Q: The target is epoxyqueuosine reductase from Chloroflexota, possibly one domain of it: MKRAKRGGYLRNVAVALGNSGEPAAVRVLQGALESDPEPLVRGHSAWALGKLGTAESRRALDSALYKEKDPQVLAEIQSAFKIR

The starting design is an antibody Fv: VH: DVQLQESGPSLVKPSQTLSLTCSVTGDPVSLDIWSWIRKFPGNRLEYMGYVHLSGVTLYNPSLKSRISITRDTSKNQYYLDLNSVTTEDTATYYCANLDEQYWGQGTLVTVSA VL: DIVLTQSPATLSVTPGNSVSLSCRASQSIGDMLHWYQQKSHESPRLLIKFADELVSGIPSRFSGSGSGTDFTLSINSVETEDFGMYFCQQRDSLPPTFGGGTKLEIK

Co-folded model of the target and the binder:
Amino acid sequence: MKRAKRGGYLRNVAVALGNSGEPAAVRVLQGALESDPEPLVRGHSAWALGKLGTAESRRALDSALYKEKDPQVLAEIQSAFKIR
Amino acid sequence: DVQLQESGPSLVKPSQTLSLTCSVTGDPVSLDIWSWIRKFPGNRLEYMGYVHLSGVTLYNPSLKSRISITRDTSKNQYYLDLNSVTTEDTATYYCANLDEQYWGQGTLVTVSA
Amino acid sequence: DIVLTQSPATLSVTPGNSVSLSCRASQSIGDMLHWYQQKSHESPRLLIKFADELVSGIPSRFSGSGSGTDFTLSINSVETEDFGMYFCQQRDSLPPTFGGGTKLEIK
Repeated sequence: MKRAKRGGYLRNVAVALGNSGEPAAVRVLQGALESDPEPLVRGHSAWALGKLGTAESRRALDSALYKEKDPQVLAEIQSAFKIR
Repeated sequence: DVQLQESGPSLVKPSQTLSLTCSVTGDPVSLDIWSWIRKFPGNRLEYMGYVHLSGVTLYNPSLKSRISITRDTSKNQYYLDLNSVTTEDTATYYCANLDEQYWGQGTLVTVSA
Repeated sequence: DIVLTQSPATLSVTPGNSVSLSCRASQSIGDMLHWYQQKSHESPRLLIKFADELVSGIPSRFSGSGSGTDFTLSINSVETEDFGMYFCQQRDSLPPTFGGGTKLEIK
């Protein structure tokens, strides 16, 4: 799978995890947010963590503010704090 | 040790722009998230906004059309500009990092004709 | 906007007694609440992170509890150095917002 197609695929996975409401999804999404090489995947992981809204997901978003350097992903992290 | 110090005018006339500087020592401005927070008479605190280590900003929606936060990494400073001030902007202004481990001493700015 | 309501506005206490300060959020914020102390002519000082995590260097007589919408800062055996203003702050939404404060004063 090419890099651009992987980003689109994993965006859809992050959306599904965020919509599922499953608490275990936080660990998967946090790992992607912190370490995935694709900005698109990190950005949608942030959005999904915002949708989940758990204490652990909010802490993960807070931590990611300090780690993220990509402006588009940062904008997604900032927007995720507004999802209620 | 990280130290923050606010500087700027203590008196500003209504309709003018309030401009403050925060000088940071002991840590590079480029490596943290730097905030402005103000305390009104009556002890109410308001978070005004920040500039991120990437240079991206986030502003309190109540201030978004009037506020600008910028930085100069070569001087290790960051700045607040608040446009079109009124007497309601009279407050003690603090610089601080986002985690609020480090605070400046605060500077009182009075907006008066 | 998340509104934080602190009560009481003023709390008078004799040193040596214990107190609890209340902070209520207008909607659930999980554990994303911090507590600050501000003495006269000083900058705010962070006491408690994430509802119940004591900051390094803060005396153990301070503790925090709560989650969701109801939060409490407790001071066991108040000392004279503890008098001043106490603020809660939420970090669940950006930008952070503060409660209106509780003044702790000598009885």

How does it sit?

A: Every structure and binding outcome here is computed rather than measured. Binder residues are marked HC (heavy chain) or LC (light chain) and numbered sequentially along each chain; unmarked residues are the target's.

The site is largely helical. The heavy chain covers Leu65, Tyr66, Lys69, Pro71, Leu74 and Gln78. The light chain supplies salt bridges: LC Asp31 and LC Glu53 to Arg59, LC Arg91 to Asp62, and LC Asp92 to Arg58 and Arg84.

Q: If this design acquires HC T57S + LC D92E + LC L94I, which way does binding move?

A: Downward, most likely. LC Asp92 pairs with two arginines, LC Leu94 rests on Phe81, and HC Thr57 only grazes Gln78. A longer acid or different branching may fit poorly, but the variant has no reliable pose to show which replacement matters.

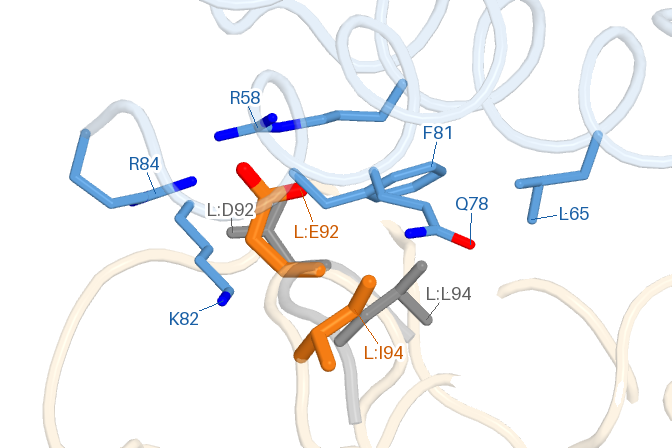
LC L94I + LC D92E, overlaid on the earlier pose near Arg58, Phe81 and Arg84, with old side chains gray, new ones orange and target residues blue. Here and below, any dashes link polar atoms that lie close in one sampled model; the text follows the consensus of the predictions, so the two can differ.

Q: Would an LC G30L + LC F50W variant beat the starting design?

A: Most likely, yes, and it becomes the working design. LC Gly30 has no steady contact, whereas leucine lies against Thr54, Ala55 and Arg58. The larger ring of LC Trp50 keeps Arg59 and reaches Asp62. Both plausibly bury more surface, though their shares aren't separable here.

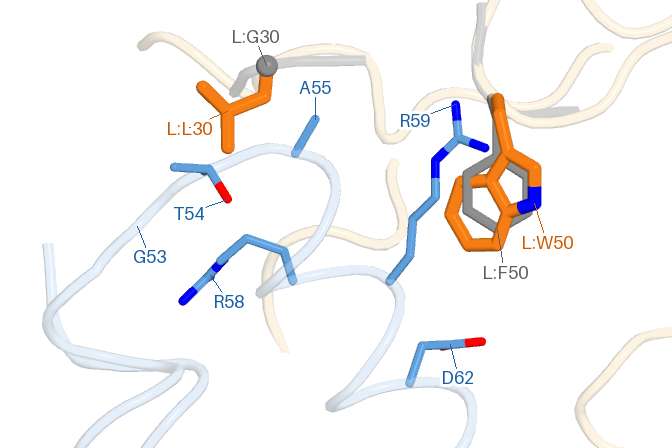
LC G30L + LC F50W beside Thr54, Ala55, Arg58, Arg59 and Asp62.

Q: Does LC D92Y bind more tightly than the working design?

A: No, it is predicted to bind less tightly. Tyrosine keeps the backbone hydrogen bond to Arg58 and leans against that residue, but both salt bridges vanish. The negative charge appears to matter.

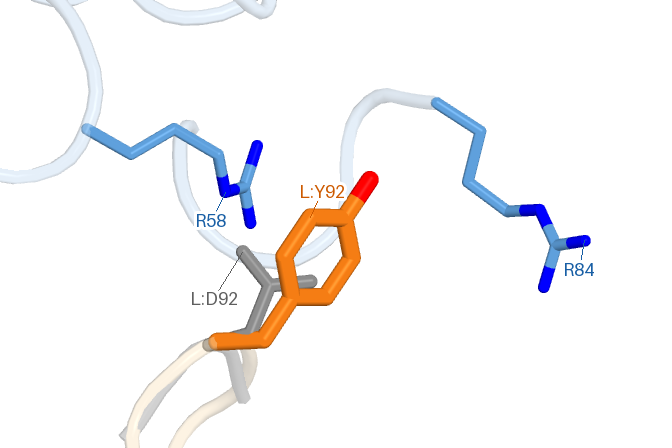
LC D92Y with Arg58 and Arg84.

Q: Does HC I33V lose affinity?

A: No, predicted affinity is about preserved, and the working design stays. HC Ile33 contacts Leu65 and Tyr66, while the shorter valine just brushes Leu65. Gains and losses elsewhere may even out.

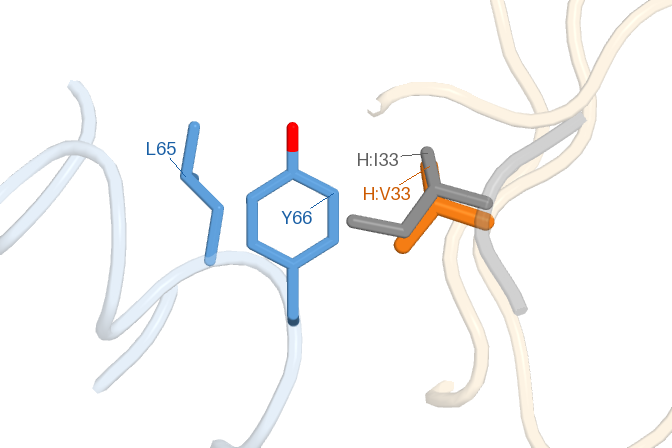
HC I33V with Leu65 and Tyr66.

Q: Does LC W50F + LC D92Y + LC S93T damage binding?

A: It does; modelled binding suffers. LC Phe50 no longer reaches Asp62, and LC Tyr92 forfeits the salt bridges, although it adds a hydrogen bond to Arg58. LC Thr93 trades a faint touch on Arg84 for one on Phe81. The lost charge is a likely contributor, since LC D92Y also hurts alone.

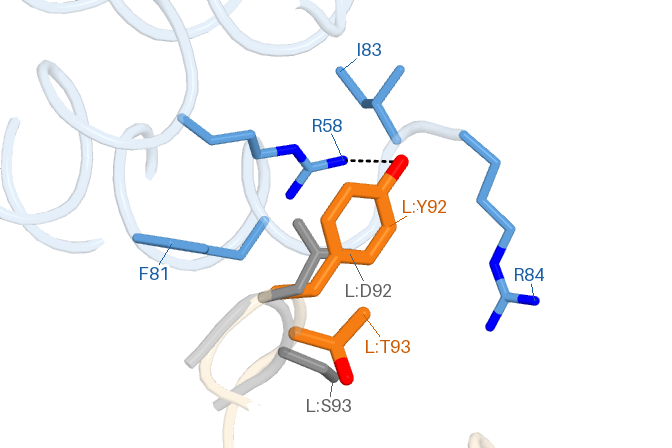
LC D92Y + LC S93T near Arg58, Phe81 and Arg84.

Q: Suppose someone swaps in LC L94P. Is that an upgrade?

A: No, a predicted downgrade. In the working design, LC Leu94 spans Leu65 and Phe81; proline keeps only Phe81. It probably covers this hydrophobic patch less well, and may constrain the loop.

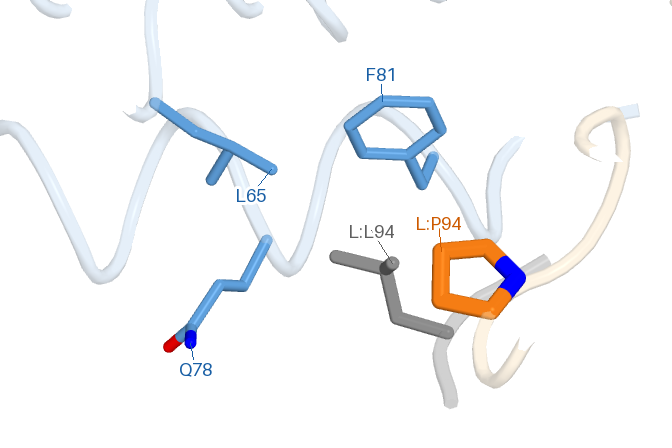
LC L94P with Leu65, Gln78 and Phe81.

Q: With HC S54R + LC L30I, where does binding go?

A: Probably nowhere, so neither is kept. HC position 54 shifts from Lys69 to Pro71, and LC Ile30 holds Ala55 but releases Thr54 and Arg58. A new salt bridge from HC Asp32 to Lys69 may offset losses that include the hydrogen bond from HC His52.

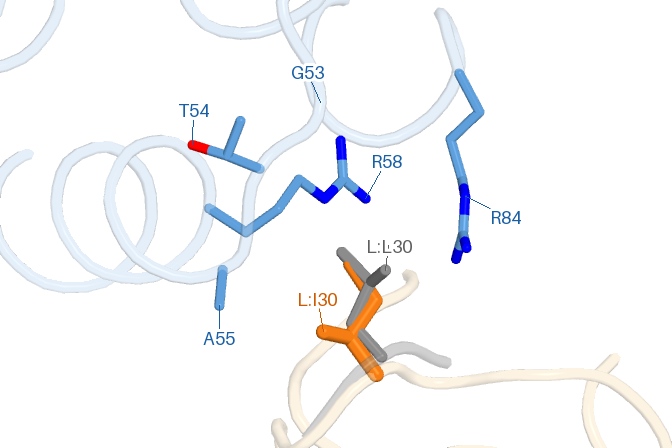
LC L30I near Thr54, Ala55 and Arg58.

Q: If built, would HC D32G + HC Y50F + HC S54A beat the working design?

A: Probably not; it falls short in the prediction. Phenylalanine lacks the hydroxyl that HC Tyr50 offers Gln78. HC Ser54 meets Lys69, and HC Asp32 skims Tyr66. With no dependable pose for the variant, the cause stays open.

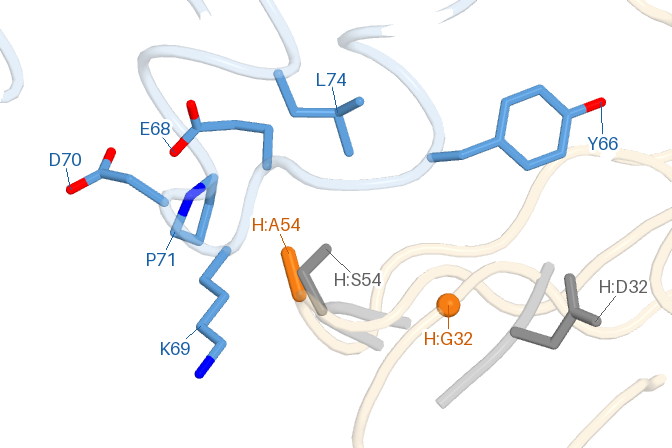
HC S54A + HC D32G near Tyr66, Lys69 and Pro71.

Q: Does HC H52R + LC D92Q bind more tightly?

A: No, far less tightly, by prediction. HC His52 hydrogen-bonds to the Leu65 backbone and sits against Leu74, a fit arginine may not reproduce. Glutamine removes the charge facing Arg58 and Arg84. Either could hurt, but the variant can't be placed with confidence.

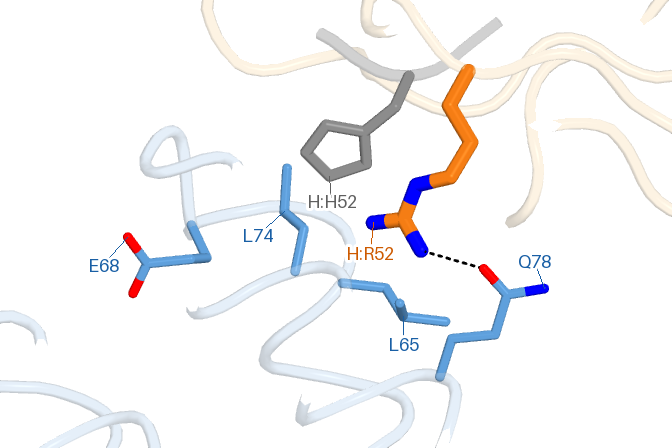
HC H52R with Leu65, Leu74 and Gln78.

Q: Does HC S54T + LC W50F cost affinity?

A: No, computed affinity is roughly unchanged, and the pair isn't adopted. HC Thr54 contacts Lys69 as serine does, while LC Phe50 keeps Arg59 and loses Asp62. Both could be neutral, or they could cancel.

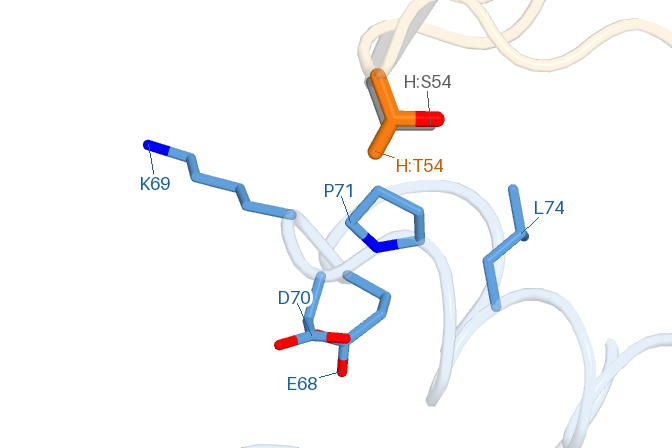
HC S54T beside Lys69, Asp70 and Pro71.

Q: Is HC S54W + LC L30S + LC R91Y damaging?

A: It is; predicted binding suffers badly. Tyrosine can't replace the salt bridge from LC Arg91 to Asp62, serine offers less surface than LC Leu30, and HC Trp54 adds bulk near Lys69. No trustworthy pose emerges to distinguish these possibilities.

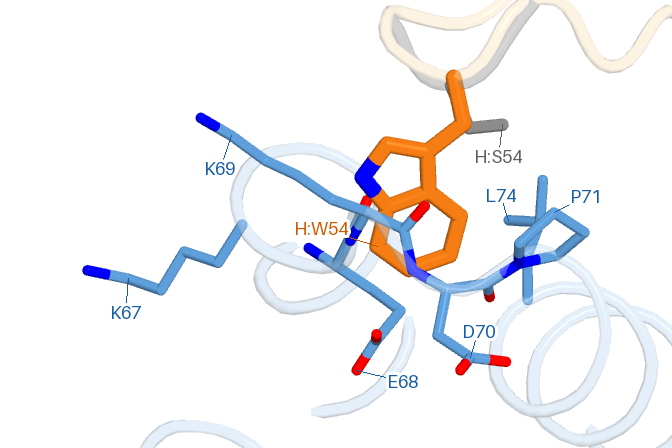
HC S54W, overlaid on the earlier pose near Lys69, Asp70 and Pro71.

Q: Would LC S93A be an upgrade?

A: No, more of a wash in the predictions, so serine stays. A marginal contact with Arg84 gives way to one with Phe81, suggesting the hydroxyl contributes little.

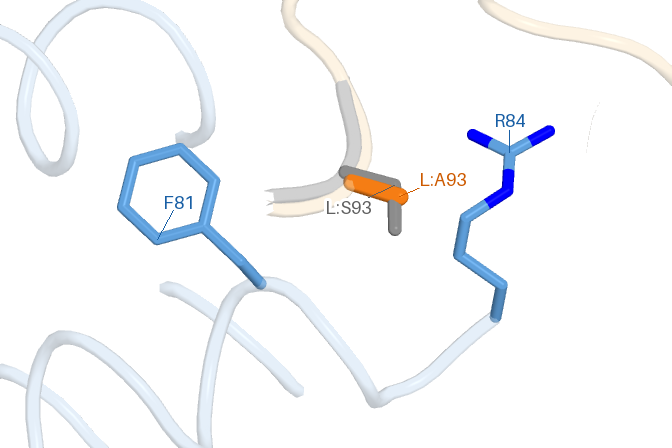
LC S93A with Phe81 and Arg84.

Q: If the working design acquires HC S54T alone, which way does binding move?

A: Upward, most likely, and it is carried forward. Both side chains touch Lys69, and LC Leu30 loses Arg58, so the contacts don't explain the gain. Since this replacement only breaks even alongside LC W50F, tryptophan seems the better ring at LC position 50.

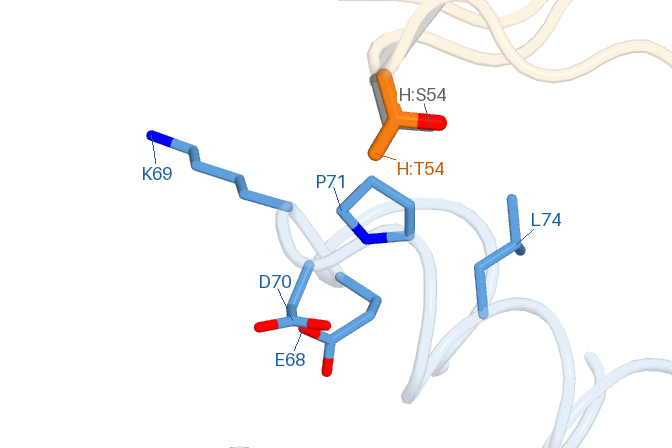
HC S54T near Glu68, Lys69, Asp70 and Pro71.

Q: Would HC Y50R + LC L30A + LC E53R beat that design?

A: Probably not; it is expected to fall far short. LC Arg53 puts a positive charge where glutamate pairs with Arg59, alanine shortens the side chain covering Thr54 and Ala55, and Gln78 loses its tyrosine partner. The pose is uncertain, so these explanations are inferences.

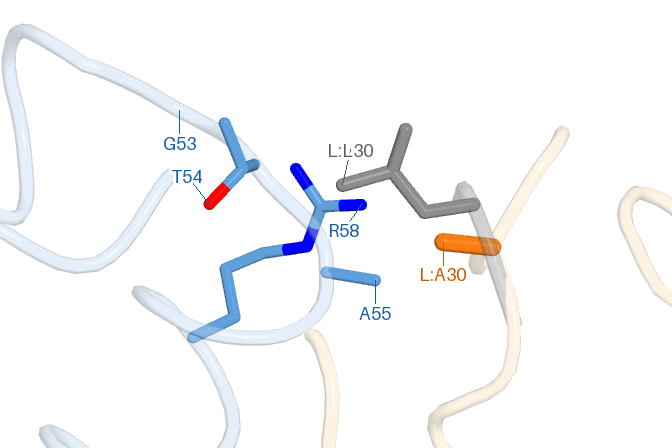
LC L30A with Thr54, Ala55 and Arg58.

Q: Does HC I33V + HC D99G + LC P95V bind more tightly than the working design?

A: Yes, far more tightly as modelled, and all three are kept. HC Val33 retains Tyr66 but loses Leu65. HC Gly99 gives up a backbone hydrogen bond and most contact with Tyr66. Neither residue at LC position 95 steadily touches the target.

Those local changes don't explain the result. Elsewhere, HC Tyr50 gains Leu65, HC Thr54 gains Asp70 and LC Asp92 settles against Arg58, while other contacts disappear. Adding glycine and removing proline may let the loops resettle, but no single replacement can take the credit.

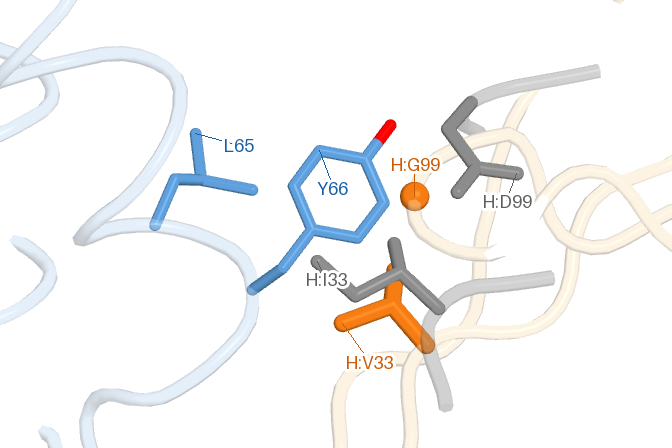
HC I33V + HC D99G beside Leu65 and Tyr66.

Q: Does HC T54W lose affinity?

A: Yes, much predicted affinity is lost, so threonine stays. HC Thr54 nestles against Lys69, Asp70 and Pro71. Tryptophan hydrogen-bonds to the Lys69 backbone but packs against only Pro71, suggesting the rigid ring fits this loop poorly.

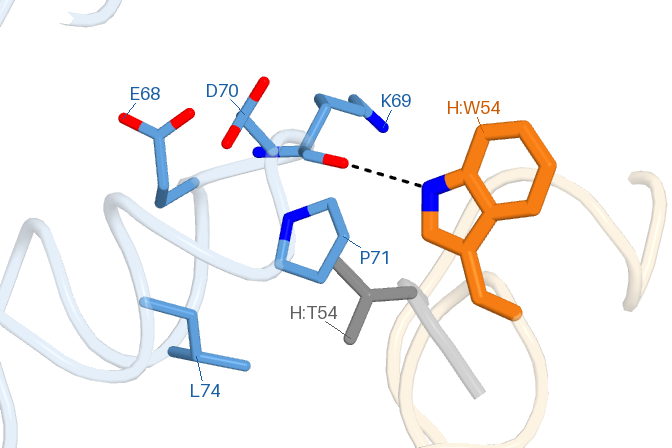
HC T54W with Lys69, Asp70 and Pro71.

Q: Which design comes out best overall?

A: The one carrying HC I33V + HC S54T + HC D99G + LC G30L + LC F50W + LC P95V. It is predicted to bind far better than the start, with a confidently modelled interface: VH: DVQLQESGPSLVKPSQTLSLTCSVTGDPVSLDVWSWIRKFPGNRLEYMGYVHLTGVTLYNPSLKSRISITRDTSKNQYYLDLNSVTTEDTATYYCANLGEQYWGQGTLVTVSA VL: DIVLTQSPATLSVTPGNSVSLSCRASQSILDMLHWYQQKSHESPRLLIKWADELVSGIPSRFSGSGSGTDFTLSINSVETEDFGMYFCQQRDSLVPTFGGGTKLEIK

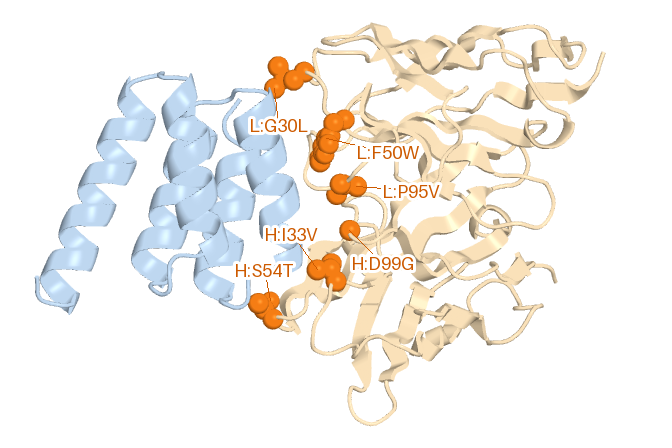
The final complex, with the target pale blue, the binder pale orange and side chains that differ from the start as orange spheres.

Q: What does this target want from a binder?

A: The predictions favor matched charges: LC Asp92 for Arg58 and Arg84, LC Asp31 and LC Glu53 for Arg59, and LC Arg91 for Asp62. Around those they favor hydrophobic cover, with LC Leu30 on Ala55 and Arg58, LC Trp50 across Arg59 and Asp62, and LC Leu94 on Phe81.

On the heavy chain, the favored design keeps hydrogen bonds from HC Tyr50 to Gln78 and HC His52 to the Leu65 backbone, with compact HC Thr54 against the Lys69 loop. HC Val33, HC Gly99 and LC Val95 are favored as a set.

The predictions argue against tyrosine at LC position 92, proline at LC position 94 and tryptophan at HC position 54. Removing or reversing the other paired charges also looks risky, though that evidence comes only from combined replacements.